# Mutating a minibinder against a Woesearchaeota glutaredoxin

A methionine in a helix lies at the heart of the site explored on this glutaredoxin from Candidatus Woesearchaeota, with leucine and isoleucine nearby and polar residues around them. The binder was a 94-residue minibinder. All structures were computed rather than measured, and each effect described here reflects how a predicted interface was rated.

Target sequence: MTLITLYTTKGCTKCPAAKKLCREVAEETGSGYEEVDLEEHMIEALQRQIASAPTIVINREVAFRSVVPTKQELMSKIKELSR

Starting binder: SLTFKEEIIIEIVNDFLEFVKNNPAAAELLKKFVKKVWNEDLSAKEFKKAVSDFLKEFYKLIREGGDKKLAKKAEKKIAQIEKKVDKEIEEEEQ

The predicted pose of the binder on its target:
Amino acid sequence: MTLITLYTTKGCTKCPAAKKLCREVAEETGSGYEEVDLEEHMIEALQRQIASAPTIVINREVAFRSVVPTKQELMSKIKELSR
Amino acid sequence: SLTFKEEIIIEIVNDFLEFVKNNPAAAELLKKFVKKVWNEDLSAKEFKKAVSDFLKEFYKLIREGGDKKLAKKAEKKIAQIEKKVDKEIEEEEQ
């Protein structure tokens, strides 16, 4: 089962769109979905080289940094990483 | 790929992880700096000032800790970071 993890901050202007996209794609693909507040988990995220928002991680792989991908890009990346 | 600001933040964390994990004041200072960078749309000059202000206070905490080896390492790393930031600003102005 694929897990989509979205790293966000409270002040992130792109993050509302990223949340909507990730929720929609998780629903359509049957993927798990979680959001992580970067400010609450800062040192752990930085150790994993997650240093911006929004950052989309798929099954422990950082897939998109500082961008909101298109729906097609995200779904395609999920298929690639889910095998 | 990482942005310049992300690279600087990660470099600081990697260089001083154990100090930050063992010094609550240093951890709070780092968190305040990183939150500022994440939540504000800083210009190159504003980022340089934020980095400089952070590094100045961070070095003071390292010195107060009494570890002379870490303090010498920090002095060298700070100079390297400030040079990288200055070079980035010069490239953006051209």

The starting binder met the target mainly with two helices. From helix 1, I9 and V13 touched target L46, I10 lay against target Q49 and A51, and E6 hydrogen-bonded to target S52. From helix 2, K31, V34, K35 and W38 gathered around the methionine, target M42, while N39 hydrogen-bonded to target T9, G11 and E39.

All mutations were in the binder. Each trial was built on, and compared with, the best design up to that point, called the current lead.

## L17A/K31A/N39L

With L17A/K31A/N39L, predicted affinity decreased sharply, and the binder could not be placed reliably. L17 had touched target Q47 and K31 had touched target M42, and alanine offers far less reach than either. Leucine also cannot make the side-chain hydrogen bonds of N39. Any of these changes could have contributed.

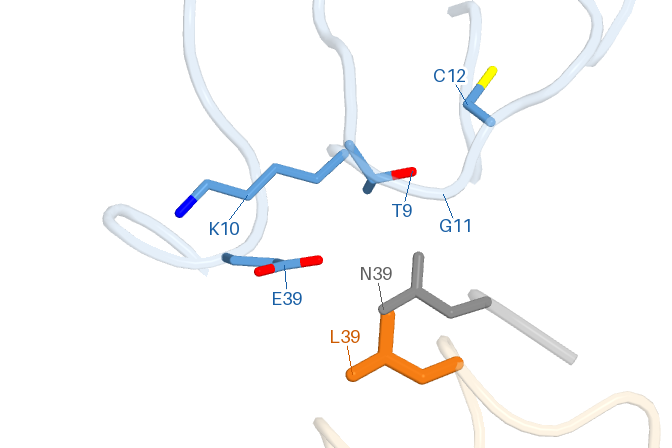
N39L near target T9, G11 and E39, with the old side chain in gray, the new one in orange and target residues in blue. Here and below, any dashes link polar atoms that lie close in one sampled model; some don't hold up in repeat predictions, and the text doesn't count them.

## E6I/L17Q/V34N

Computed binding went down steeply for E6I/L17Q/V34N, leaving no dependable model of the complex. Isoleucine lacks the carboxylate with which E6 had bonded to target S52. The other mutations put polar amides in place of hydrocarbon next to target Q47 and M42, probably a poor match for the methionine in particular.

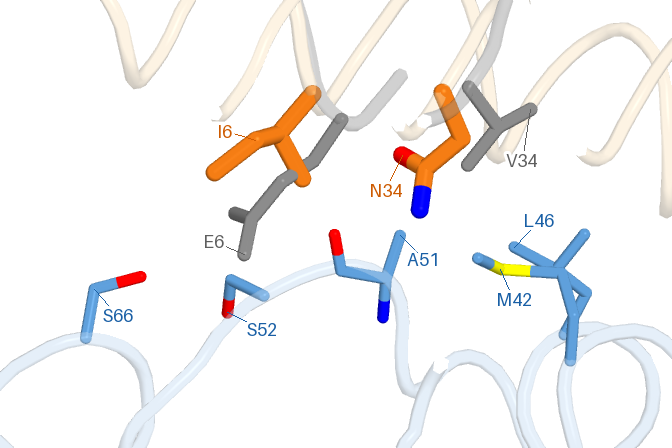
E6I and V34N with target M42, L46, A51 and S52.

## L2Y/L30F/K35I

The modelled interface improved with L2Y/L30F/K35I, which became the current lead. L30 had only grazed target I43, whereas F30 lay against target M42, I43 and L46, a nonpolar patch suited to an aromatic ring. Y2 kept the contact with target R65 and added target Q49. I35 touched target E39 and M42, as the lysine had. The broader packing may explain the gain, though no mutation was tested alone.

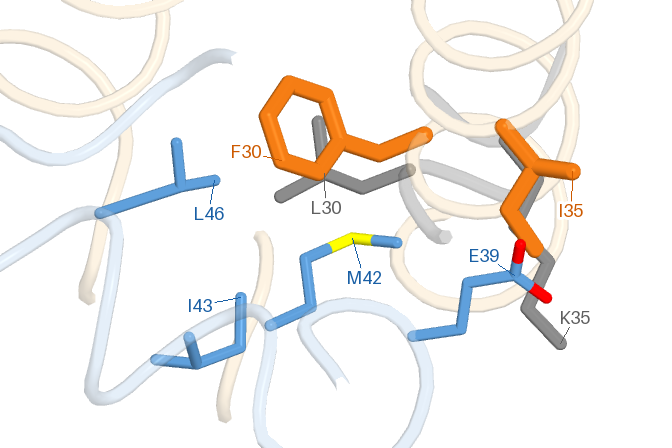
K35I and L30F beside target E39, M42, I43 and L46.

## S1M/E6D/L17Y

S1M/E6D/L17Y was predicted to bind much more weakly. In the current lead, E6 made a hydrogen bond to target S52 and a salt bridge with target R65. D6 retained only a contact with target A51, suggesting that the shorter acid could not reach. Y17 added target I43, but M1 found no lasting partner, and binder N39 lost its bonds to target T9 and G11.

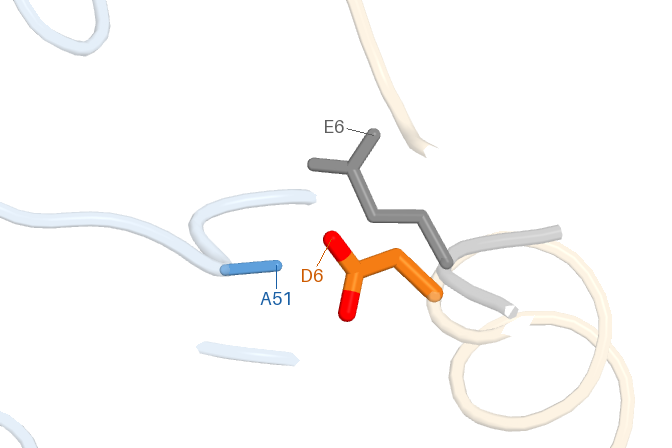
E6D near target A51, with the old binder laid onto the new pose.

## Y2L/I9L/V13A

Predicted affinity was essentially unchanged by Y2L/I9L/V13A, and the mutations were not kept. L2 still touched target R65 but gave up target Q49. L9 only brushed target L46 and A51, where I9 had rested on the leucine, while the smaller A13 still reached target L46. Binder N39 also lost its bond to target G11. Together, these losses appeared tolerable.

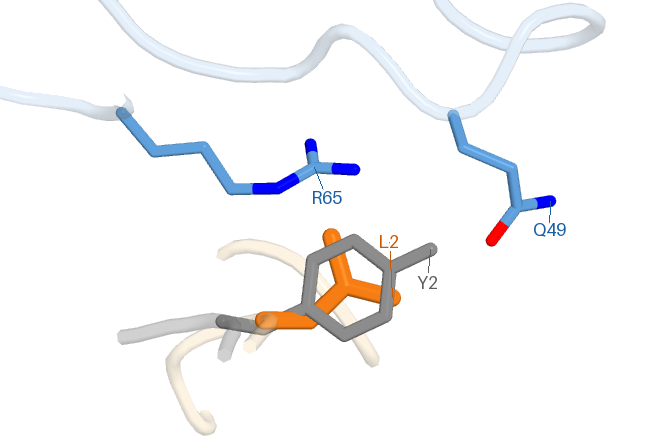
Y2L with target Q49 and R65.

## Y2W/F30Y

Y2W/F30Y made the modelled interface deteriorate. W2 touched the same target residues as Y2, namely Q49 and R65. Y30 stayed against target I43 and L46 but no longer met target M42. The added hydroxyl may have fitted poorly there, although the bulkier W2 could equally have been responsible.

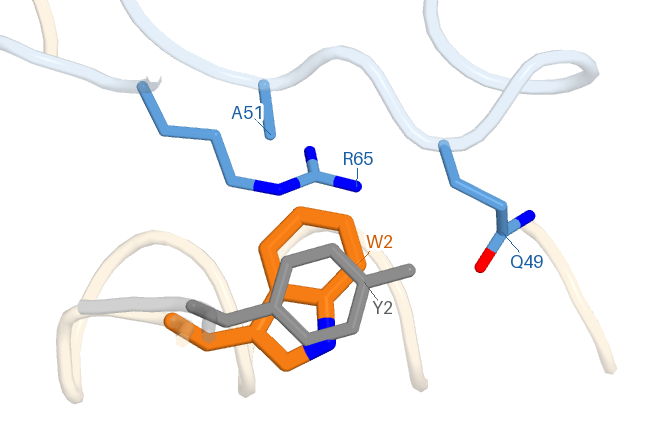
Y2W near target Q49, A51 and R65.

## I10F/V13D/N39Y

For I10F/V13D/N39Y, computed binding went far down and the binder's position became uncertain. V13 had rested on target L46, so aspartate brought a charge to a nonpolar contact, which is usually costly. Large rings also replaced I10, beside target Q49 and A51, and the compact, hydrogen-bonding N39.

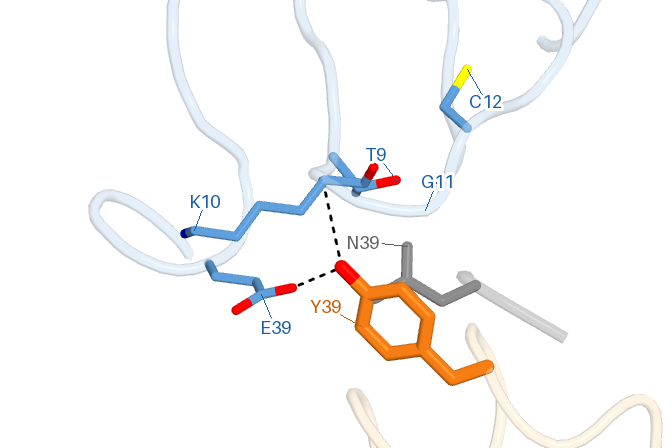
N39Y beside target T9, K10, G11, C12 and E39.

## I10V/W38R

A large decrease in predicted affinity followed I10V/W38R, with no trustworthy arrangement of the two proteins. W38 had spanned target T9, L38, E39, M42 and A51 and hydrogen-bonded to the A51 backbone. A flexible, charged arginine is a poor substitute for that broad ring and was the likelier cause, but valine also shortened the side chain facing target Q49 and A51.

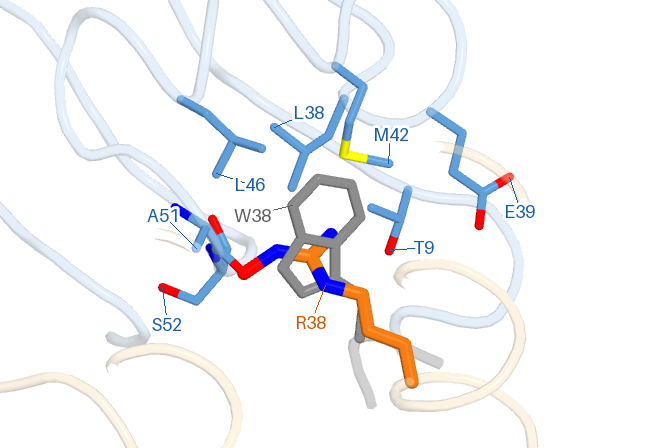
W38R among target T9, L38, E39, M42, L46, A51 and S52.

## I10F/N14Q/I35Y

The I10F/N14Q/I35Y variant was predicted to bind more weakly. F10 added target I50 to the contacts of I10, and Y35 hydrogen-bonded to the backbone of target E39. However, Y35 left target M42, binder I9 came off target L46, and Q14 lost the faint contact N14 had with target Q49. The larger side chains may have gained peripheral contacts at the expense of central packing.

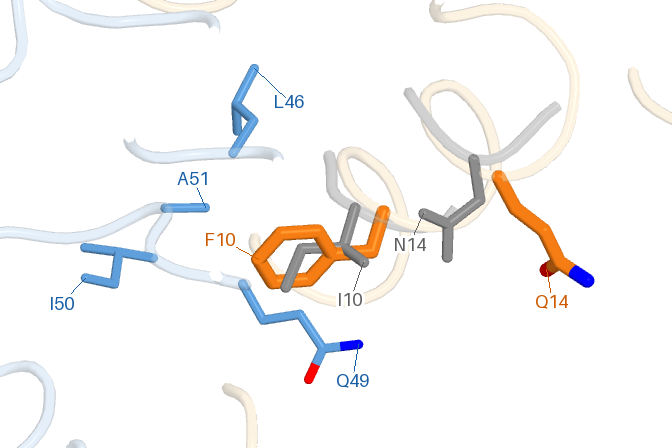
I10F and N14Q near target L46, Q49, I50 and A51.

## E6D/V34S/N39Y

The modelled interface deteriorated markedly with E6D/V34S/N39Y. Y39 preserved the hydrogen bonds to target T9, G11 and E39 and added the backbone of target K10. S34 still touched target M42, though with a smaller, polar side chain. D6 again lost target S52 and R65, so the repeated result pointed to the shortened acid without isolating it.

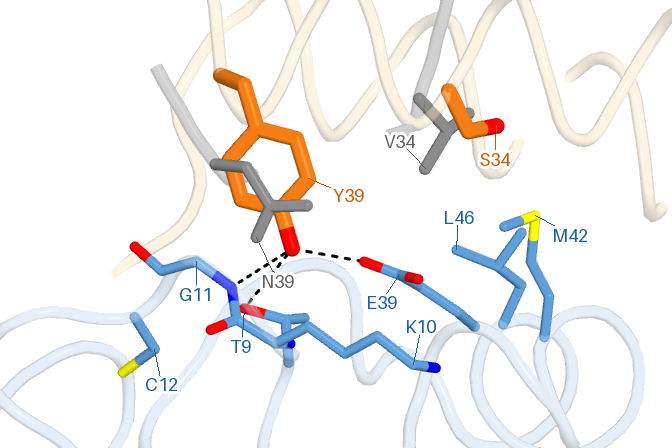
N39Y and V34S with target T9, K10, G11, E39 and M42.

## Y2L/I9L/K45L

Predicted affinity increased with Y2L/I9L/K45L, and this variant took over as the current lead. As before, L2 touched only target R65, and L9 skimmed target L46 and A51. Binder W38 gained contact with target L46. Position 45, in helix 3, had no persistent target contact as lysine or leucine. Compared with the neutral Y2L/I9L/V13A trial, the advantage came from K45L, from retaining V13, or from both.

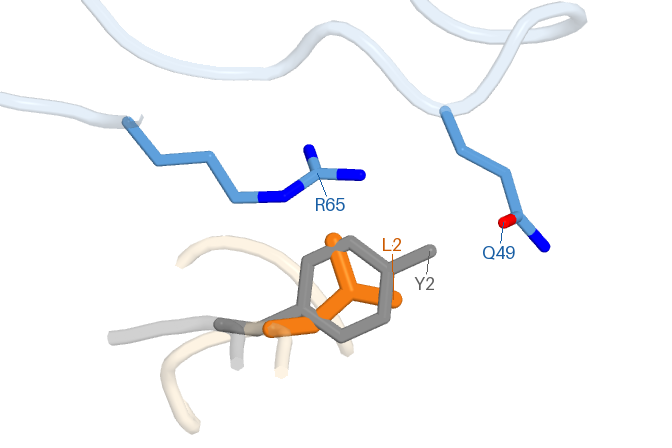
Y2L next to target Q49 and R65.

## L9M

L9M alone sent computed binding sharply down. L9 had lightly touched target L46 and A51, and M9 brushed only the leucine. Elsewhere, binder L2 gained target Q49, but F30 lost target I43 and N39 lost its bond to target E39. Such a large effect from a marginal contact suggests that the shape of this side chain influenced how both helices sat on the target.

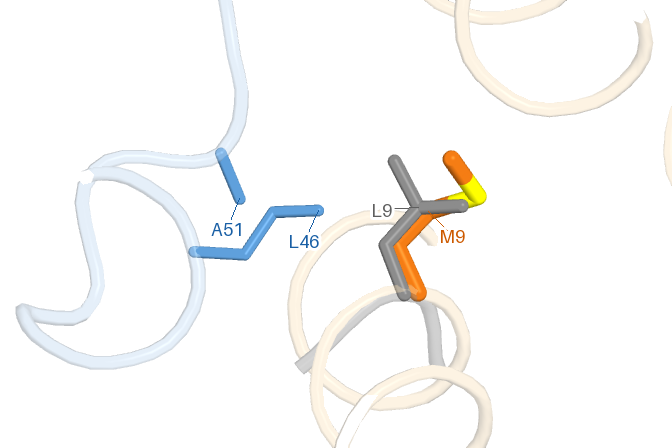
L9M near target L46 and A51.

## T3S

With T3S, the binder was predicted to bind more tightly, and the mutation was carried forward. Neither threonine nor serine at this position in the N-terminal loop held a contact with the target. The change removed only a methyl group, and the contacts do not explain the gain.

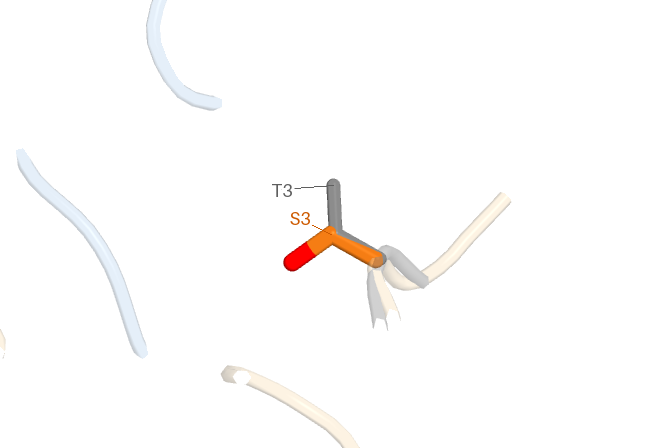
T3S, with no target residue close enough to be drawn.

## S1M/E6M/L9A

S1M/E6M/L9A decreased predicted affinity substantially. Uncharged M6 touched target A51 but had neither the hydrogen bond to target S52 nor the salt bridge with target R65. A9 fell out of contact, while M1 grazed target R65 much as serine had. Helix 2 suffered too: binder W38 lost target E39 and L46, and N39 lost its bond to target T9. New contacts from binder I10 and V20 apparently did not compensate.

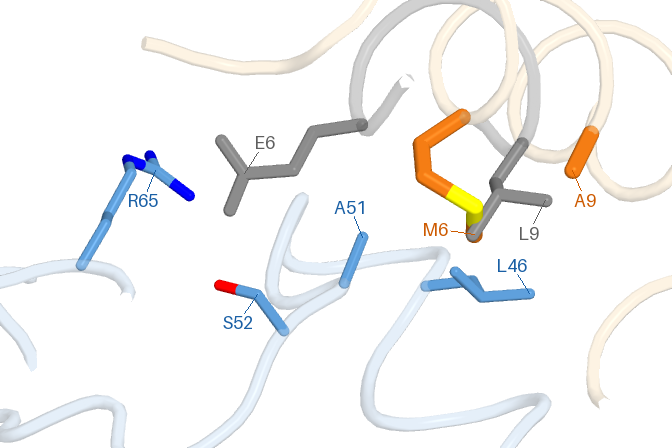
E6M and L9A with target L46, A51, S52 and R65.

## I12M/F30H

Computed binding went up for I12M/F30H, making it the current lead. Position 12 had no stable target contact before or after, and H30 only brushed target M42, giving up the broad packing of F30. Other binder contacts shifted: K31 bonded to the backbone of target E39, L17 moved from target Q47 to I43, W38 exchanged target E39 for S52, and I35 left target M42. This resettling may have helped, but it cannot be assigned to either mutation.

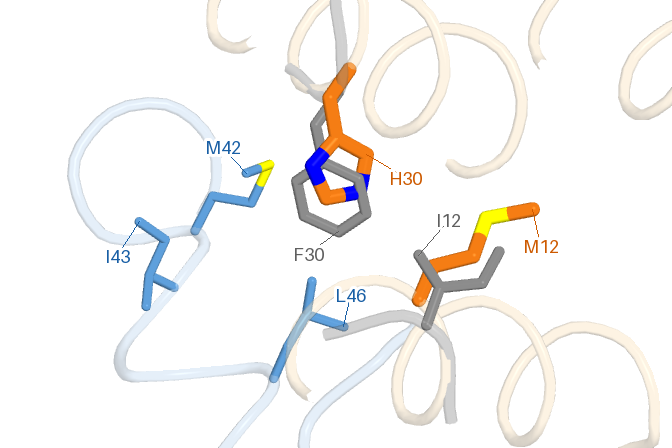
F30H and I12M, shown with target M42, I43 and L46.

## L9Y/N39L

L9Y/N39L was predicted to bind far more weakly, and no credible binding geometry emerged. Tyrosine may have been too bulky where L9 had skimmed target L46 and A51. Leucine at position 39 removed the amide that had bonded to target T9 and rested against target G11.

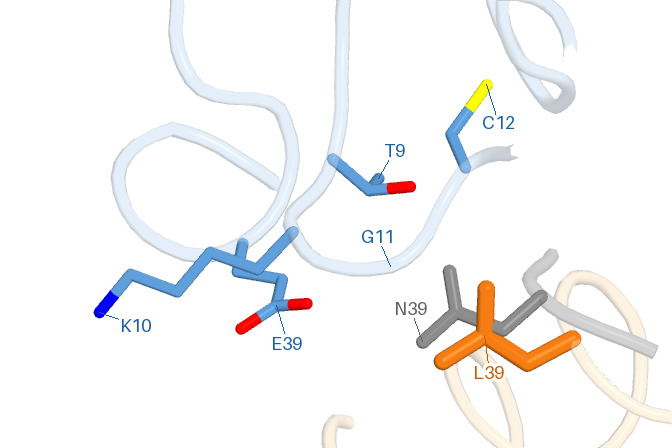
N39L close to target T9, K10, G11, C12 and E39.

## E6L/L9K/K31R

Under E6L/L9K/K31R the modelled interface deteriorated severely, and the docking was unreliable. Leucine could not reproduce the bonds from E6 to target S52 and R65, and K9 introduced a charge near target L46. R31 kept the charge of K31, which had touched target M42 and bonded to the backbone of target E39, so it seems the mildest of these changes.

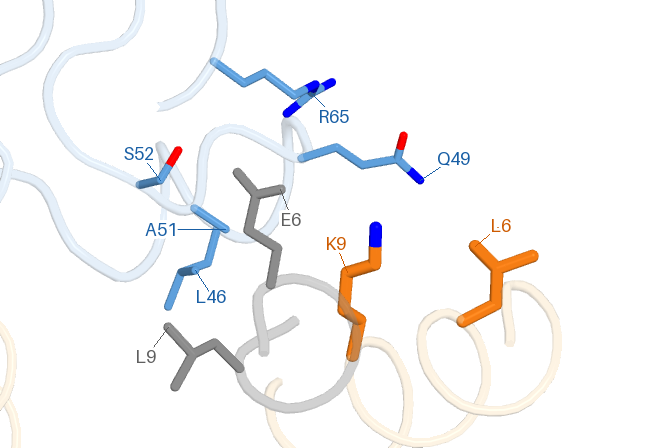
E6L and L9K near target L46, A51, S52 and R65, with the variant laid onto the earlier design's pose.

## The resulting design

The best design overall came from the I12M/F30H trial. It differed from the start by T3S/I9L/I12M/L30H/K35I/K45L, with position 2 back to leucine. Its interface was modelled with confidence, and its predicted affinity was far higher than that of the starting binder.

Final binder: SLSFKEEILIEMVNDFLEFVKNNPAAAELHKKFVIKVWNEDLSALEFKKAVSDFLKEFYKLIREGGDKKLAKKAEKKIAQIEKKVDKEIEEEEQ

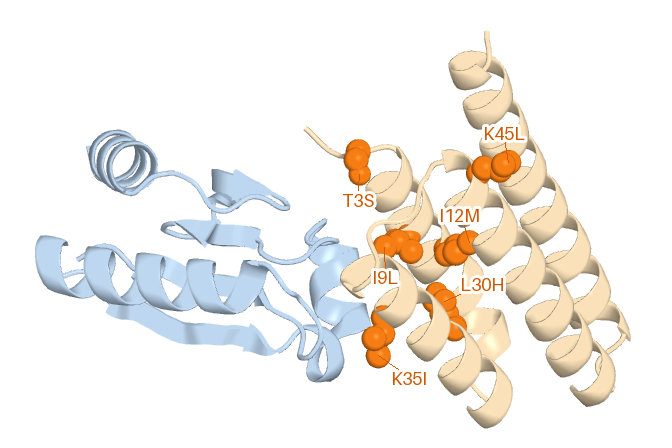
The final complex, with the target in pale blue, the binder in pale orange and side chains that differ from the start as orange spheres.

## What this target wants from a binder

The predictions favor nonpolar cover over target M42, I43 and L46. Binder W38 carried the broadest contact, pairing a large ring with a hydrogen bond to the backbone of target A51. Around it, V34 and K31 met target M42, V13 and L17 met target I43, and I10 lay against target Q49 and A51. Position 9 suited leucine or isoleucine, and methionine alone caused a large predicted loss there.

At the margins, the predictions favor a glutamate at binder position 6, long enough to reach target S52 and R65, and an asparagine at position 39, facing target T9 and G11. Every variant that replaced either was predicted to bind far more weakly, although all carried other mutations too. Positions 2, 30 and 35 were more accommodating, and gains also accompanied changes at 3, 12 and 45, outside the contact surface.

The models argue against shortening or neutralizing E6, replacing W38, or putting charge at binder positions 9 and 13 beside target L46. They also discourage adding bulk just to gain contacts, since several variants with new contacts had lower predicted affinity.